# Fitting a nanobody to the toxin RelE

The surface that this nanobody covered on RelE, a bacterial addiction module toxin, was formed by a long C-terminal helix, a short helix near the N-terminus and a neighbouring strand. It offered nonpolar side chains bordered by charged ones. All structures and effects on binding here were a prediction model's informed guesses, not measurements.

Target: MNRIFIELPPFRRYLDDLQEGDDLLKEIQEALLEDPELGDVIPGTGGLRKMRHKGKGKGKSGGYRITYLHRPDVEKVYLIVLYAKNEQENLSEGEKRVLKHLVETLKSEGRRS

Starting nanobody: DVQLVESGGGSVQAGGSLRLSCAASGRTIGNYIMAWFRQAPGKEREFVVAIYDPSSLTSYADSVKGRFTISVDNAKDTVYLQMNSLKPEDTAVYYCAALRLHGPAGDPLLYWGLGTQVTVSS

Here is the predicted structure of the unmutated complex.
Amino acid sequence: MNRIFIELPPFRRYLDDLQEGDDLLKEIQEALLEDPELGDVIPGTGGLRKMRHKGKGKGKSGGYRITYLHRPDVEKVYLIVLYAKNEQENLSEGEKRVLKHLVETLKSEGRRS
Amino acid sequence: DVQLVESGGGSVQAGGSLRLSCAASGRTIGNYIMAWFRQAPGKEREFVVAIYDPSSLTSYADSVKGRFTISVDNAKDTVYLQMNSLKPEDTAVYYCAALRLHGPAGDPLLYWGLGTQVTVSS
């Protein structure tokens, strides 16, 4: 199976600030290789998904949230946002609208390559 | 928190060009998705363009593709919108927006500027 992971800058920036970010990235990639539709679709975003991942060494209330887009037609997974569980609540309608247009752009780029 | 101030609006004839600026203060814009929206009288605010990474990723509304170009000067914390081949239907108040994709619970993730008027006459 030939699947390409593309890390967008918010995901990469957050990952680079973590002590064991490379190990976390590998764990996320392995989970998504096994099931790229593991995360639930976020309504109103054109297909963004959110998943949870308990990183190595996190306590009972710890863990990470990942926002990503799966493009099965081109075998790509875009890793968009990574954050700790307690840093984000629900997205506002304005925030969803911006992300929907990002999703539309990512879908268009995949078709042309 | 970030404050956004738009400038560069004005009146032009159809076919003309304008360049909008959005100056950010309080935080560096490199940590945000920067976007432009517009609102014509009696209409809902609509998406125009977003830029996430000046080197790799932009998203344009179909109605402006090929005519509008977004760019960023990180040293000045300023976003630009170059608008060419303007049409009367581009007439609107243009708003700059900044979105941080995560942050402390309870803090706003989306910030708006006050807007700048663009008027394109026939």
């Amino acid at each position: 199976m030939n699947r390409i992971f593309i890390e967008l800058p918010p995901f990469r920036r957050y990952l680079d600030d973590l002590q064991e970010g490379d190990d976390l990235l590998k764990e996320i990639q392995e989970a998504l290789l096994e099931d790229p539709e593991l995360g639930d679709v976020i309504p109103g975003t054109g297909g963004l998904r959110k998943m949870r991942h308990k990183g190595k060494g996190k306590g009972k209330s710890g863990g990470y949230r990942i926002t990503y887009l799966h493009r099965p037609d081109v075998e790509k997974v875009y890793l968009i946002v990574l954050y700790a569980k307690n840093e984000q609540e629900n997205l506002s309608e304005g925030e969803k609208r911006v992300l929907k247009h990002l999703v539309e752009t990512l879908k268009s780029e995949g078709r042309r390559s | 928190d970030v404050q956004l101030v738009e400038s560069g609006g004005g009146s032009v004839q159809a076919g003309g060009s304008l360049r909008l600026s959005c100056a950010a203060s309080g935080r560096t814009i490199g940590n945000y998705i920067m976007a432009w929206f517009r609102q014509a009288p009696g209409k809902e605010r609509e998406f125009v363009v977003a830029i996430y990474d000046p080197s790799s990723l932009t998203s344009y509304a179909d109605s402006v593709k090929g005519r509008f170009t977004i760019s960023v000067d990180n040293a000045k914390d300023t976003v630009y919108l170059q608008m060419n081949s303007l049409k009367p239907e581009d007439t609107a108040v243009y708003y700059c927006a900044a979105l941080r994709l995560h942050g402390p619970a309870g803090d706003p993730l989306l910030y708006w500027g006050l807007g700048t008027q663009v008027t394109v006459s026939s």

Residues are numbered sequentially along each chain, not by an antibody scheme. Each design was made from the best one so far, called the template.

## 1. Y52R, L57I and S59G

In the binder's CDR2, Y52 lay against target L8, P9 and P10, and L57 against L8 and L106. Binder S59 hydrogen-bonded to target T105 and the backbone of H101. The triple variant was dropped, with poorer predicted binding. No reliable pose emerged, and the three mutations could not be judged separately.

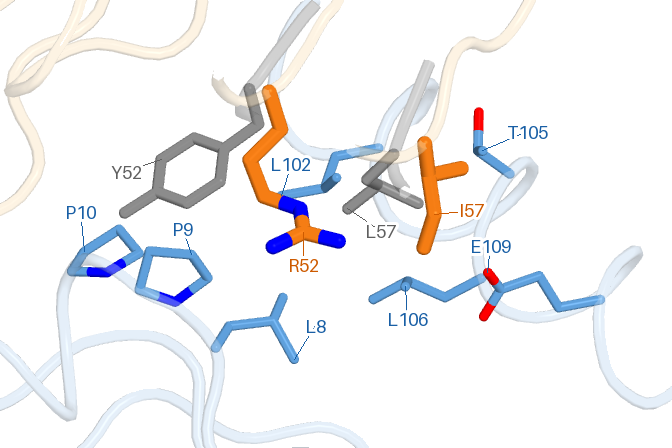
Y52R and L57I near target L8, P9, P10 and L106, with old side chains gray, new ones orange and target residues blue. The close-ups each come from a single predicted structure, whose polar contacts are dashed; the description keeps to bonds found in a majority of the models.

## 2. L99K

Binder L99, in CDR3, rested on E95 and V98 of the target's long helix. The thing to know about L99K was that it weakened the predicted interaction. The model could not place this binder with confidence. Although lysine might have paired with E95, burying a charge beside valine was probably too costly.

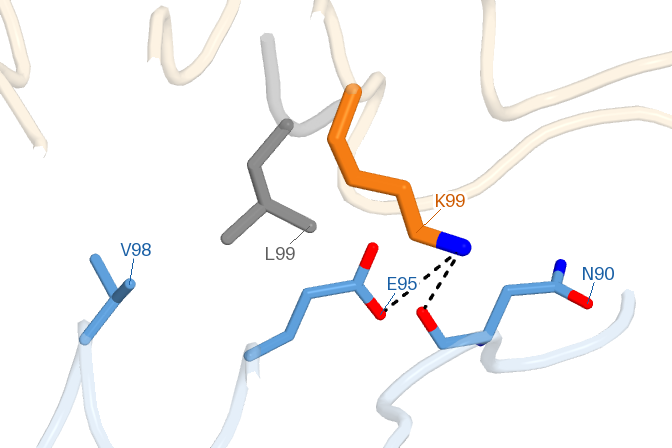
L99K with target N90, E95 and V98.

## 3. N31D

Binder N31, in CDR1, hydrogen-bonded to target R13. The computed effect of N31D on binding was essentially null, and the template stayed. Aspartate made no lasting contact despite the nearby positive charge, suggesting that the original bond contributed little.

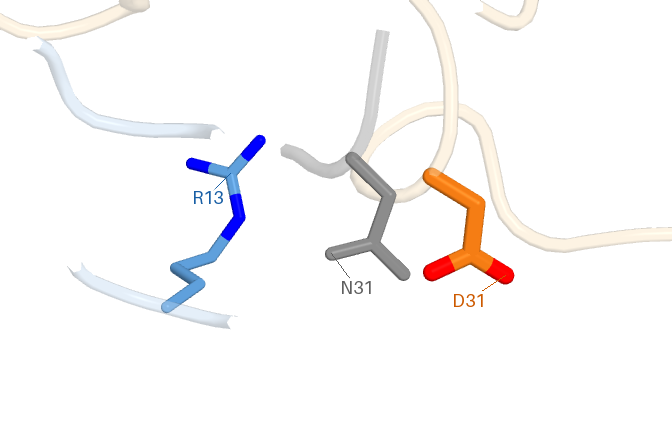
N31D with target R13.

## 4. L99M

This mutation replaced the binder leucine that touched target E95 and V98. With L99M, binding was expected to be better, and the design became the template. Methionine kept both contacts and also reached the target's own L99, while binder Y52 gained a hydrogen bond to the backbone of target V98. A longer, flexible, uncharged chain apparently fitted this helix face better than either leucine or lysine.

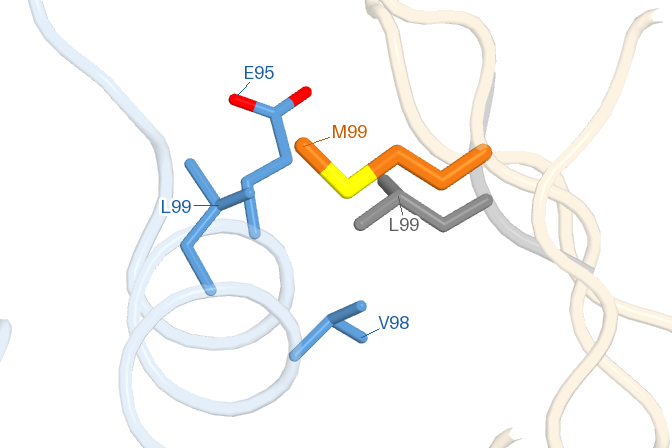
L99M with target E95, V98 and L99.

## 5. G106Q

Binder G106, in CDR3, had no persistent contact with the target. The G106Q variant was predicted to bind worse and was set aside. Glutamine found no partner either, but the pose moved, and binder L101 and G103 lost their backbone hydrogen bonds to target L82. Glycine may have allowed a loop shape that glutamine disfavored.

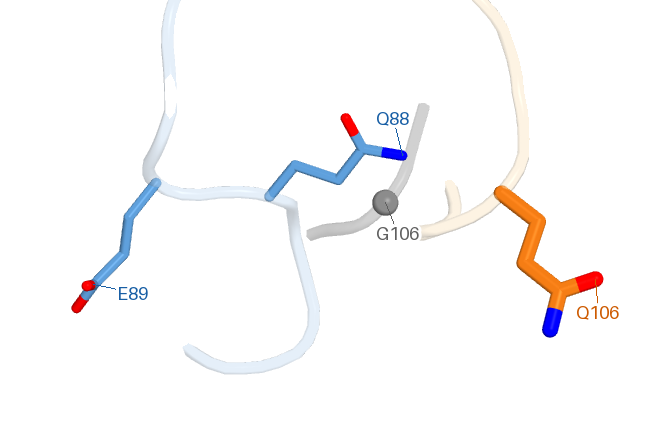
G106Q with target Q88 and E89.

## 6. G30S, D53W and D107E

The backbone of binder G30 bonded to target R13, binder D53 touched target P9, and binder D107 only grazed target Y83. Together, the mutations strengthened the modelled interaction, and all three entered the template.

In a shifted pose, S30 kept the R13 bond, W53 packed against target P10, I80 and L102, and the backbone of E107 bonded to target Q88. Binder H102 also gained a hydrogen bond to target E87. Tryptophan plausibly suited that nonpolar cluster, though this design alone could not assign the credit.

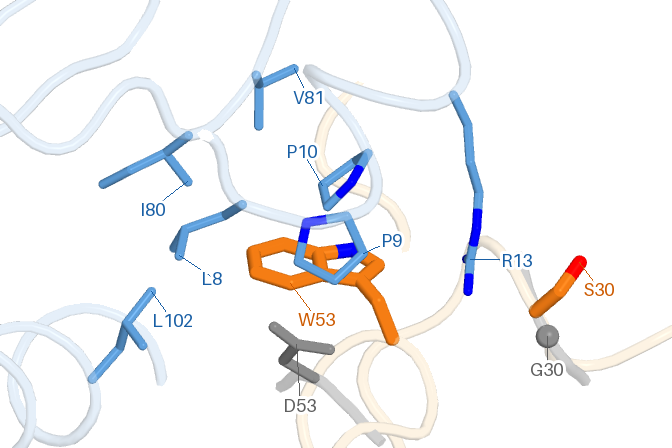
D53W and G30S near target P10, R13, I80 and L102, with the old binder laid onto the new pose.

## 7. L57H

Binder L57 now sat against target L102 and L106. The predicted effect of L57H on binding was strongly unfavorable. Histidine hydrogen-bonded to target E109 in place of touching those leucines, and binder W53 lost target I80 and L102. One polar bond, it seemed, could not repay the loss of so much hydrophobic packing.

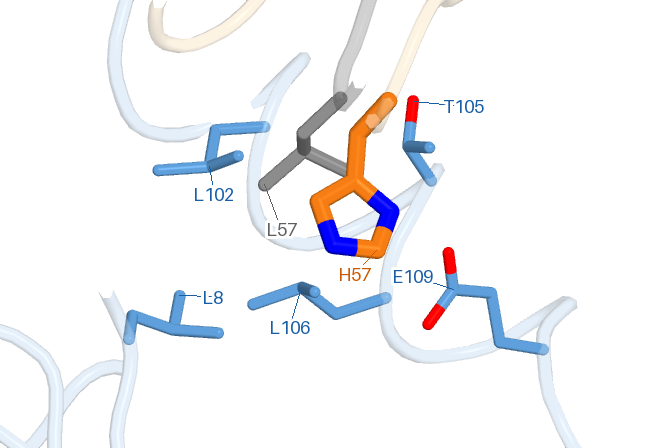
L57H with target L8, L102, L106 and E109.

## 8. H102N

Binder H102, in CDR3, packed against V81 and Y83 on the target strand and hydrogen-bonded to E87. With H102N, binding was likely to be poorer, according to the model. Asparagine kept the packing but lost the E87 bond, and the pose shifted, breaking the backbone bond between binder G103 and target Q88. The smaller side chain may have been unable to span strand and loop.

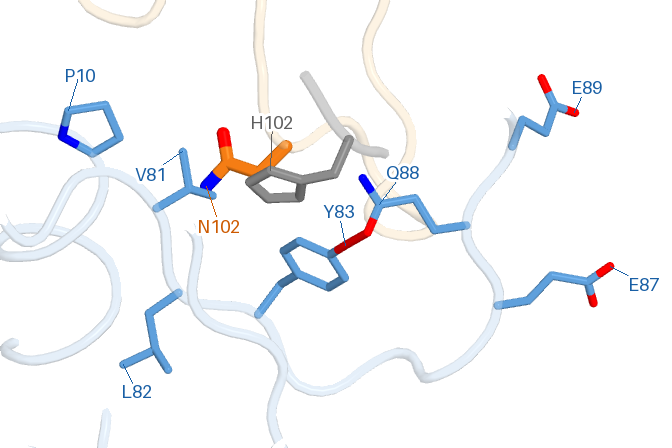
H102N with target V81, Y83, E87 and Q88.

## 9. I33V, M99L and H102R

Binder I33 touched target V98, M99 touched E95 and V98, and H102 linked V81 and Y83 with E87. This variant was dropped because its computed binding was worse. V33 barely reached V98, while the restored leucine contacted target E95, V98 and L99. R102 formed a salt bridge with E87 and lay against target Y14 and Y83, leaving V81. Undoing the earlier methionine gain may have contributed, but no mutation was isolated.

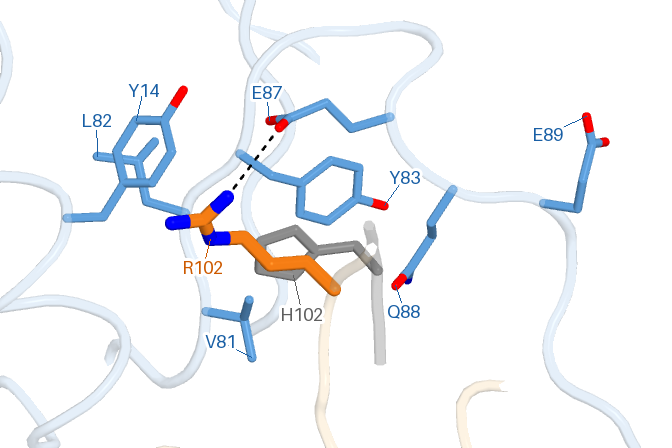
H102R with target Y14, V81, Y83 and E87.

## 10. W53D

Binder W53 covered target P10, I80 and L102, and this mutation restored the starting residue. W53D greatly weakened the predicted interaction. Aspartate only brushed target P9 and left the cluster uncovered. Since S30 and E107 were still present, this isolated the value of the tryptophan, most likely its broad nonpolar surface.

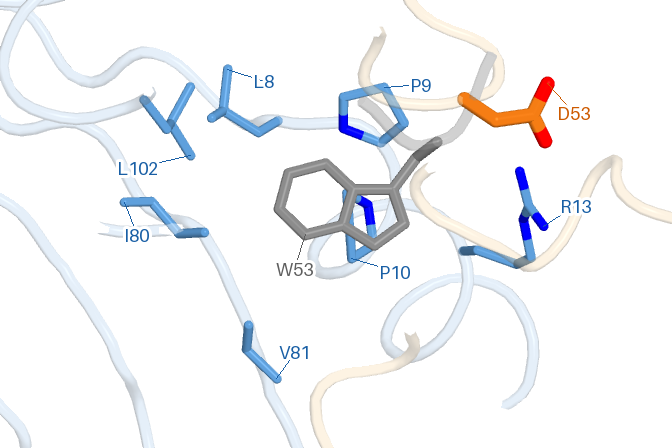
W53D with target P9, P10, I80 and L102.

## 11. P104T

The backbone of binder P104, in CDR3, hydrogen-bonded to target Q88. The modelled effect of P104T on binding was unfavorable. Threonine held no stable contact. Proline restricts backbone rotation, and it may have kept the loop positioned for that bond.

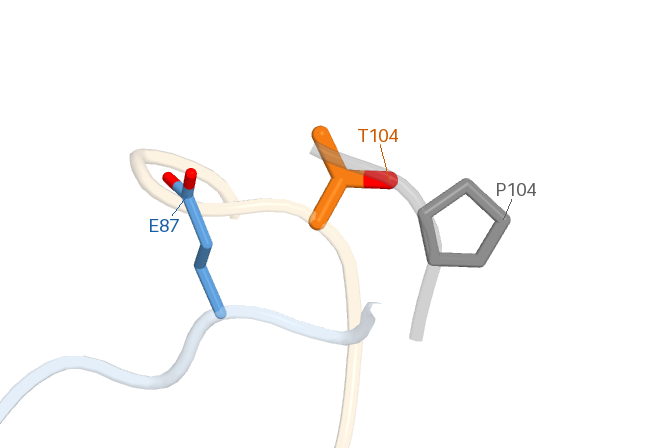
P104T with target E87.

## 12. W53E

Glutamate replaced the binder tryptophan that lay on target P10, I80 and L102. With W53E, binding was expected to be poorer. E53 found no steady partner, the pose moved, and binder Y52 lost its bonds to the backbone of target V98 and L102. Like aspartate, glutamate probably offered too much charge and too little nonpolar surface.

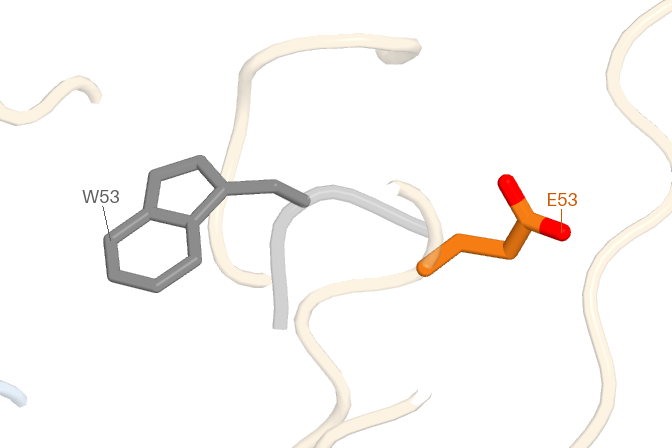
W53E, with the old binder laid onto the new pose.

## 13. L101E, G103L and L109F

In the binder's CDR3, L101 touched target V81 and L99, G103 bonded backbone to backbone with Q88, and L109 lay along Q88, E89 and N90. The variant was predicted to bind worse and was not kept.

In the altered pose, E101 formed a salt bridge with target R13, L103 only skimmed Y83, and F109 moved onto L91, E95 and L99. The new contacts seemingly did not make up for the lost packing and Q88 bond, although the mutations were not separated here.

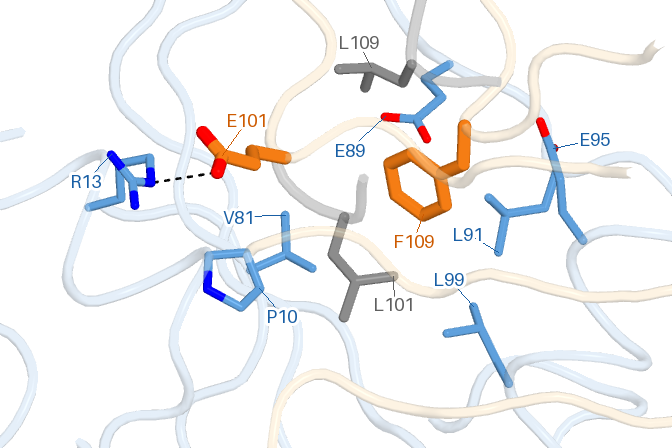
L109F and L101E near target R13, V81, L91, E95 and L99, with the old binder laid onto the new pose.

## 14. I33L, H102L and P104D

Binder I33 rested on target V98, H102 contacted V81, Y83 and E87, and the P104 backbone bonded to Q88. This combination sharply weakened the computed interaction. The pose shifted, L33 only grazed target V98 and L102, and D104 had no steady contact. The new binder L102 packed against target Y14, V81 and Y83, but its side chain could not bond to E87. Several losses may have added up.

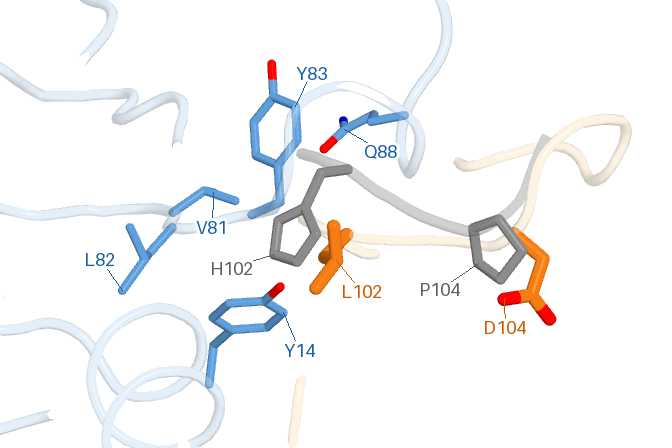
H102L and P104D near target Y14, V81, Y83 and Q88, with the old binder laid onto the new pose.

## 15. L110T

Binder L110, late in CDR3, made only marginal contact with target E95. The predicted effect of L110T on binding was favorable, and the design became the template. Threonine hydrogen-bonded to E95, and farther away the backbone of binder T58 gained a bond to target T105. A small hydroxyl-bearing residue probably suited the glutamate better than a leucine with little to pack against.

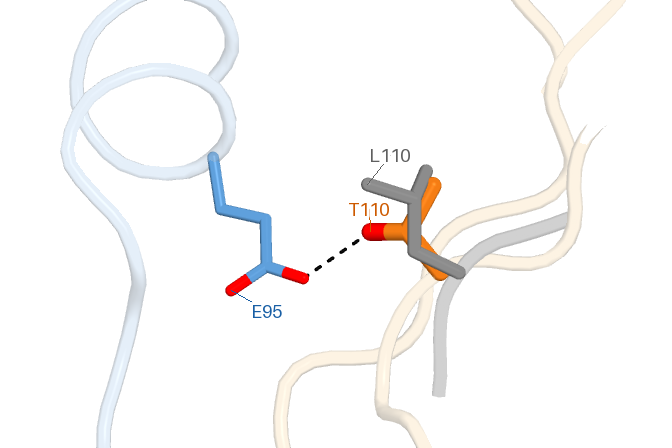
L110T with target E95.

## 16. I33T

Binder I33, in CDR1, packed against target V98. With I33T, the model expected poorer binding. Threonine scarcely touched V98, as had been true of valine and leucine. Isoleucine's particular length and branching therefore seemed to matter, along with its nonpolar character.

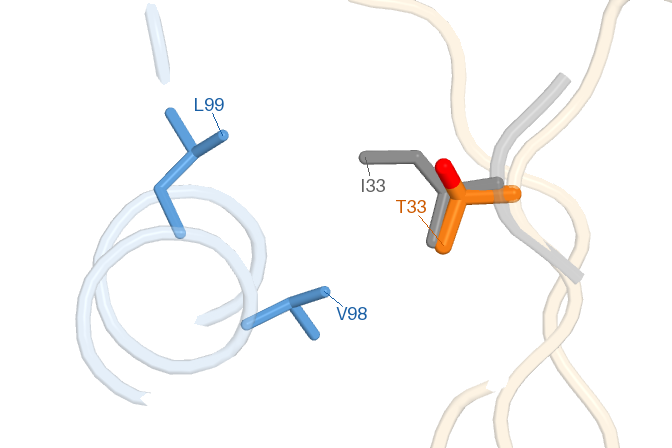
I33T with target V98 and L99.

## 17. G103R

Binder G103 shared a backbone hydrogen bond with target Q88. The G103R variant was dropped, with weaker predicted binding. Arginine only brushed target E87, Q88 and N90, and both this position and binder E107 lost their bonds to Q88. As with leucine earlier, a bulky side chain may have kept the two backbones apart.

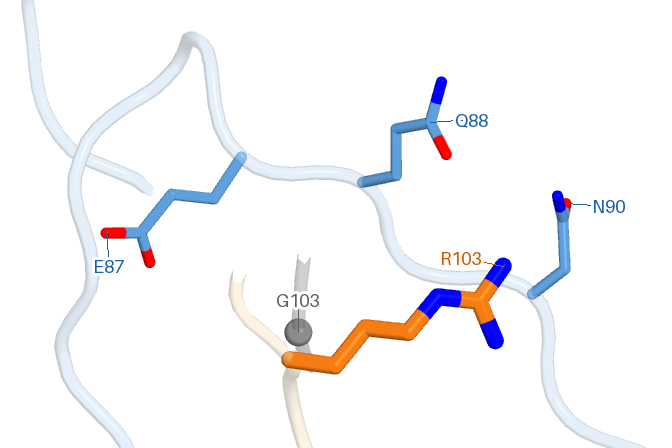
G103R with target E87, Q88 and N90.

## What RelE wanted from a binder

The best design overall was design 15, carrying G30S, D53W, L99M, D107E and L110T. Its predicted binding was far better than that of the starting nanobody, and its interface was modelled with confidence.

Final nanobody: DVQLVESGGGSVQAGGSLRLSCAASGRTISNYIMAWFRQAPGKEREFVVAIYWPSSLTSYADSVKGRFTISVDNAKDTVYLQMNSLKPEDTAVYYCAAMRLHGPAGEPLTYWGLGTQVTVSS

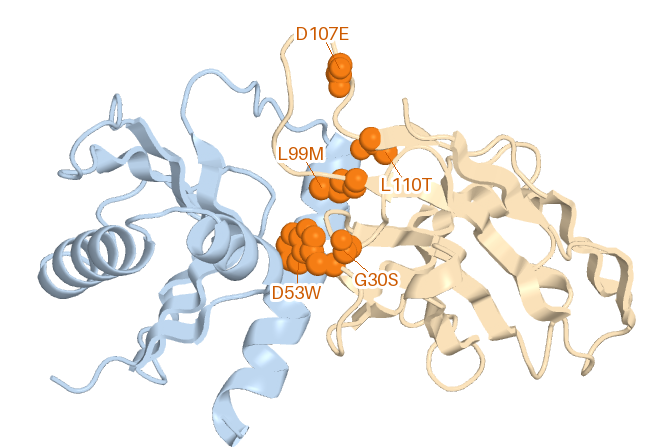
The final complex, with the target pale blue, the binder pale orange and side chains that differ from the start as orange spheres.

The predictions favored nonpolar side chains over the target's hydrophobic patches. The clearest cases were tryptophan at binder position 53, covering target P10, I80 and L102, and leucine at 57, against target L8 and L106. Along the long helix, they favored isoleucine at binder position 33 beside target V98, and methionine at 99 against target E95, V98 and L99. Binder F37, F47, Y52 and L101 added packing but were never tested alone.

Around that core, the predictions favored well-placed hydrogen bonds: binder H102 to target E87, and binder T110 to target E95. They also favored keeping binder G103, P104 and G106, probably to preserve the shape of CDR3 near target Q88.

The changes to avoid were acidic residues at binder position 53, lysine at 99, polar replacements at 33 and 57, and bulky side chains in place of those CDR3 glycines. A new salt bridge or hydrogen bond was no guarantee of better predicted binding, especially when it came at the cost of nonpolar packing.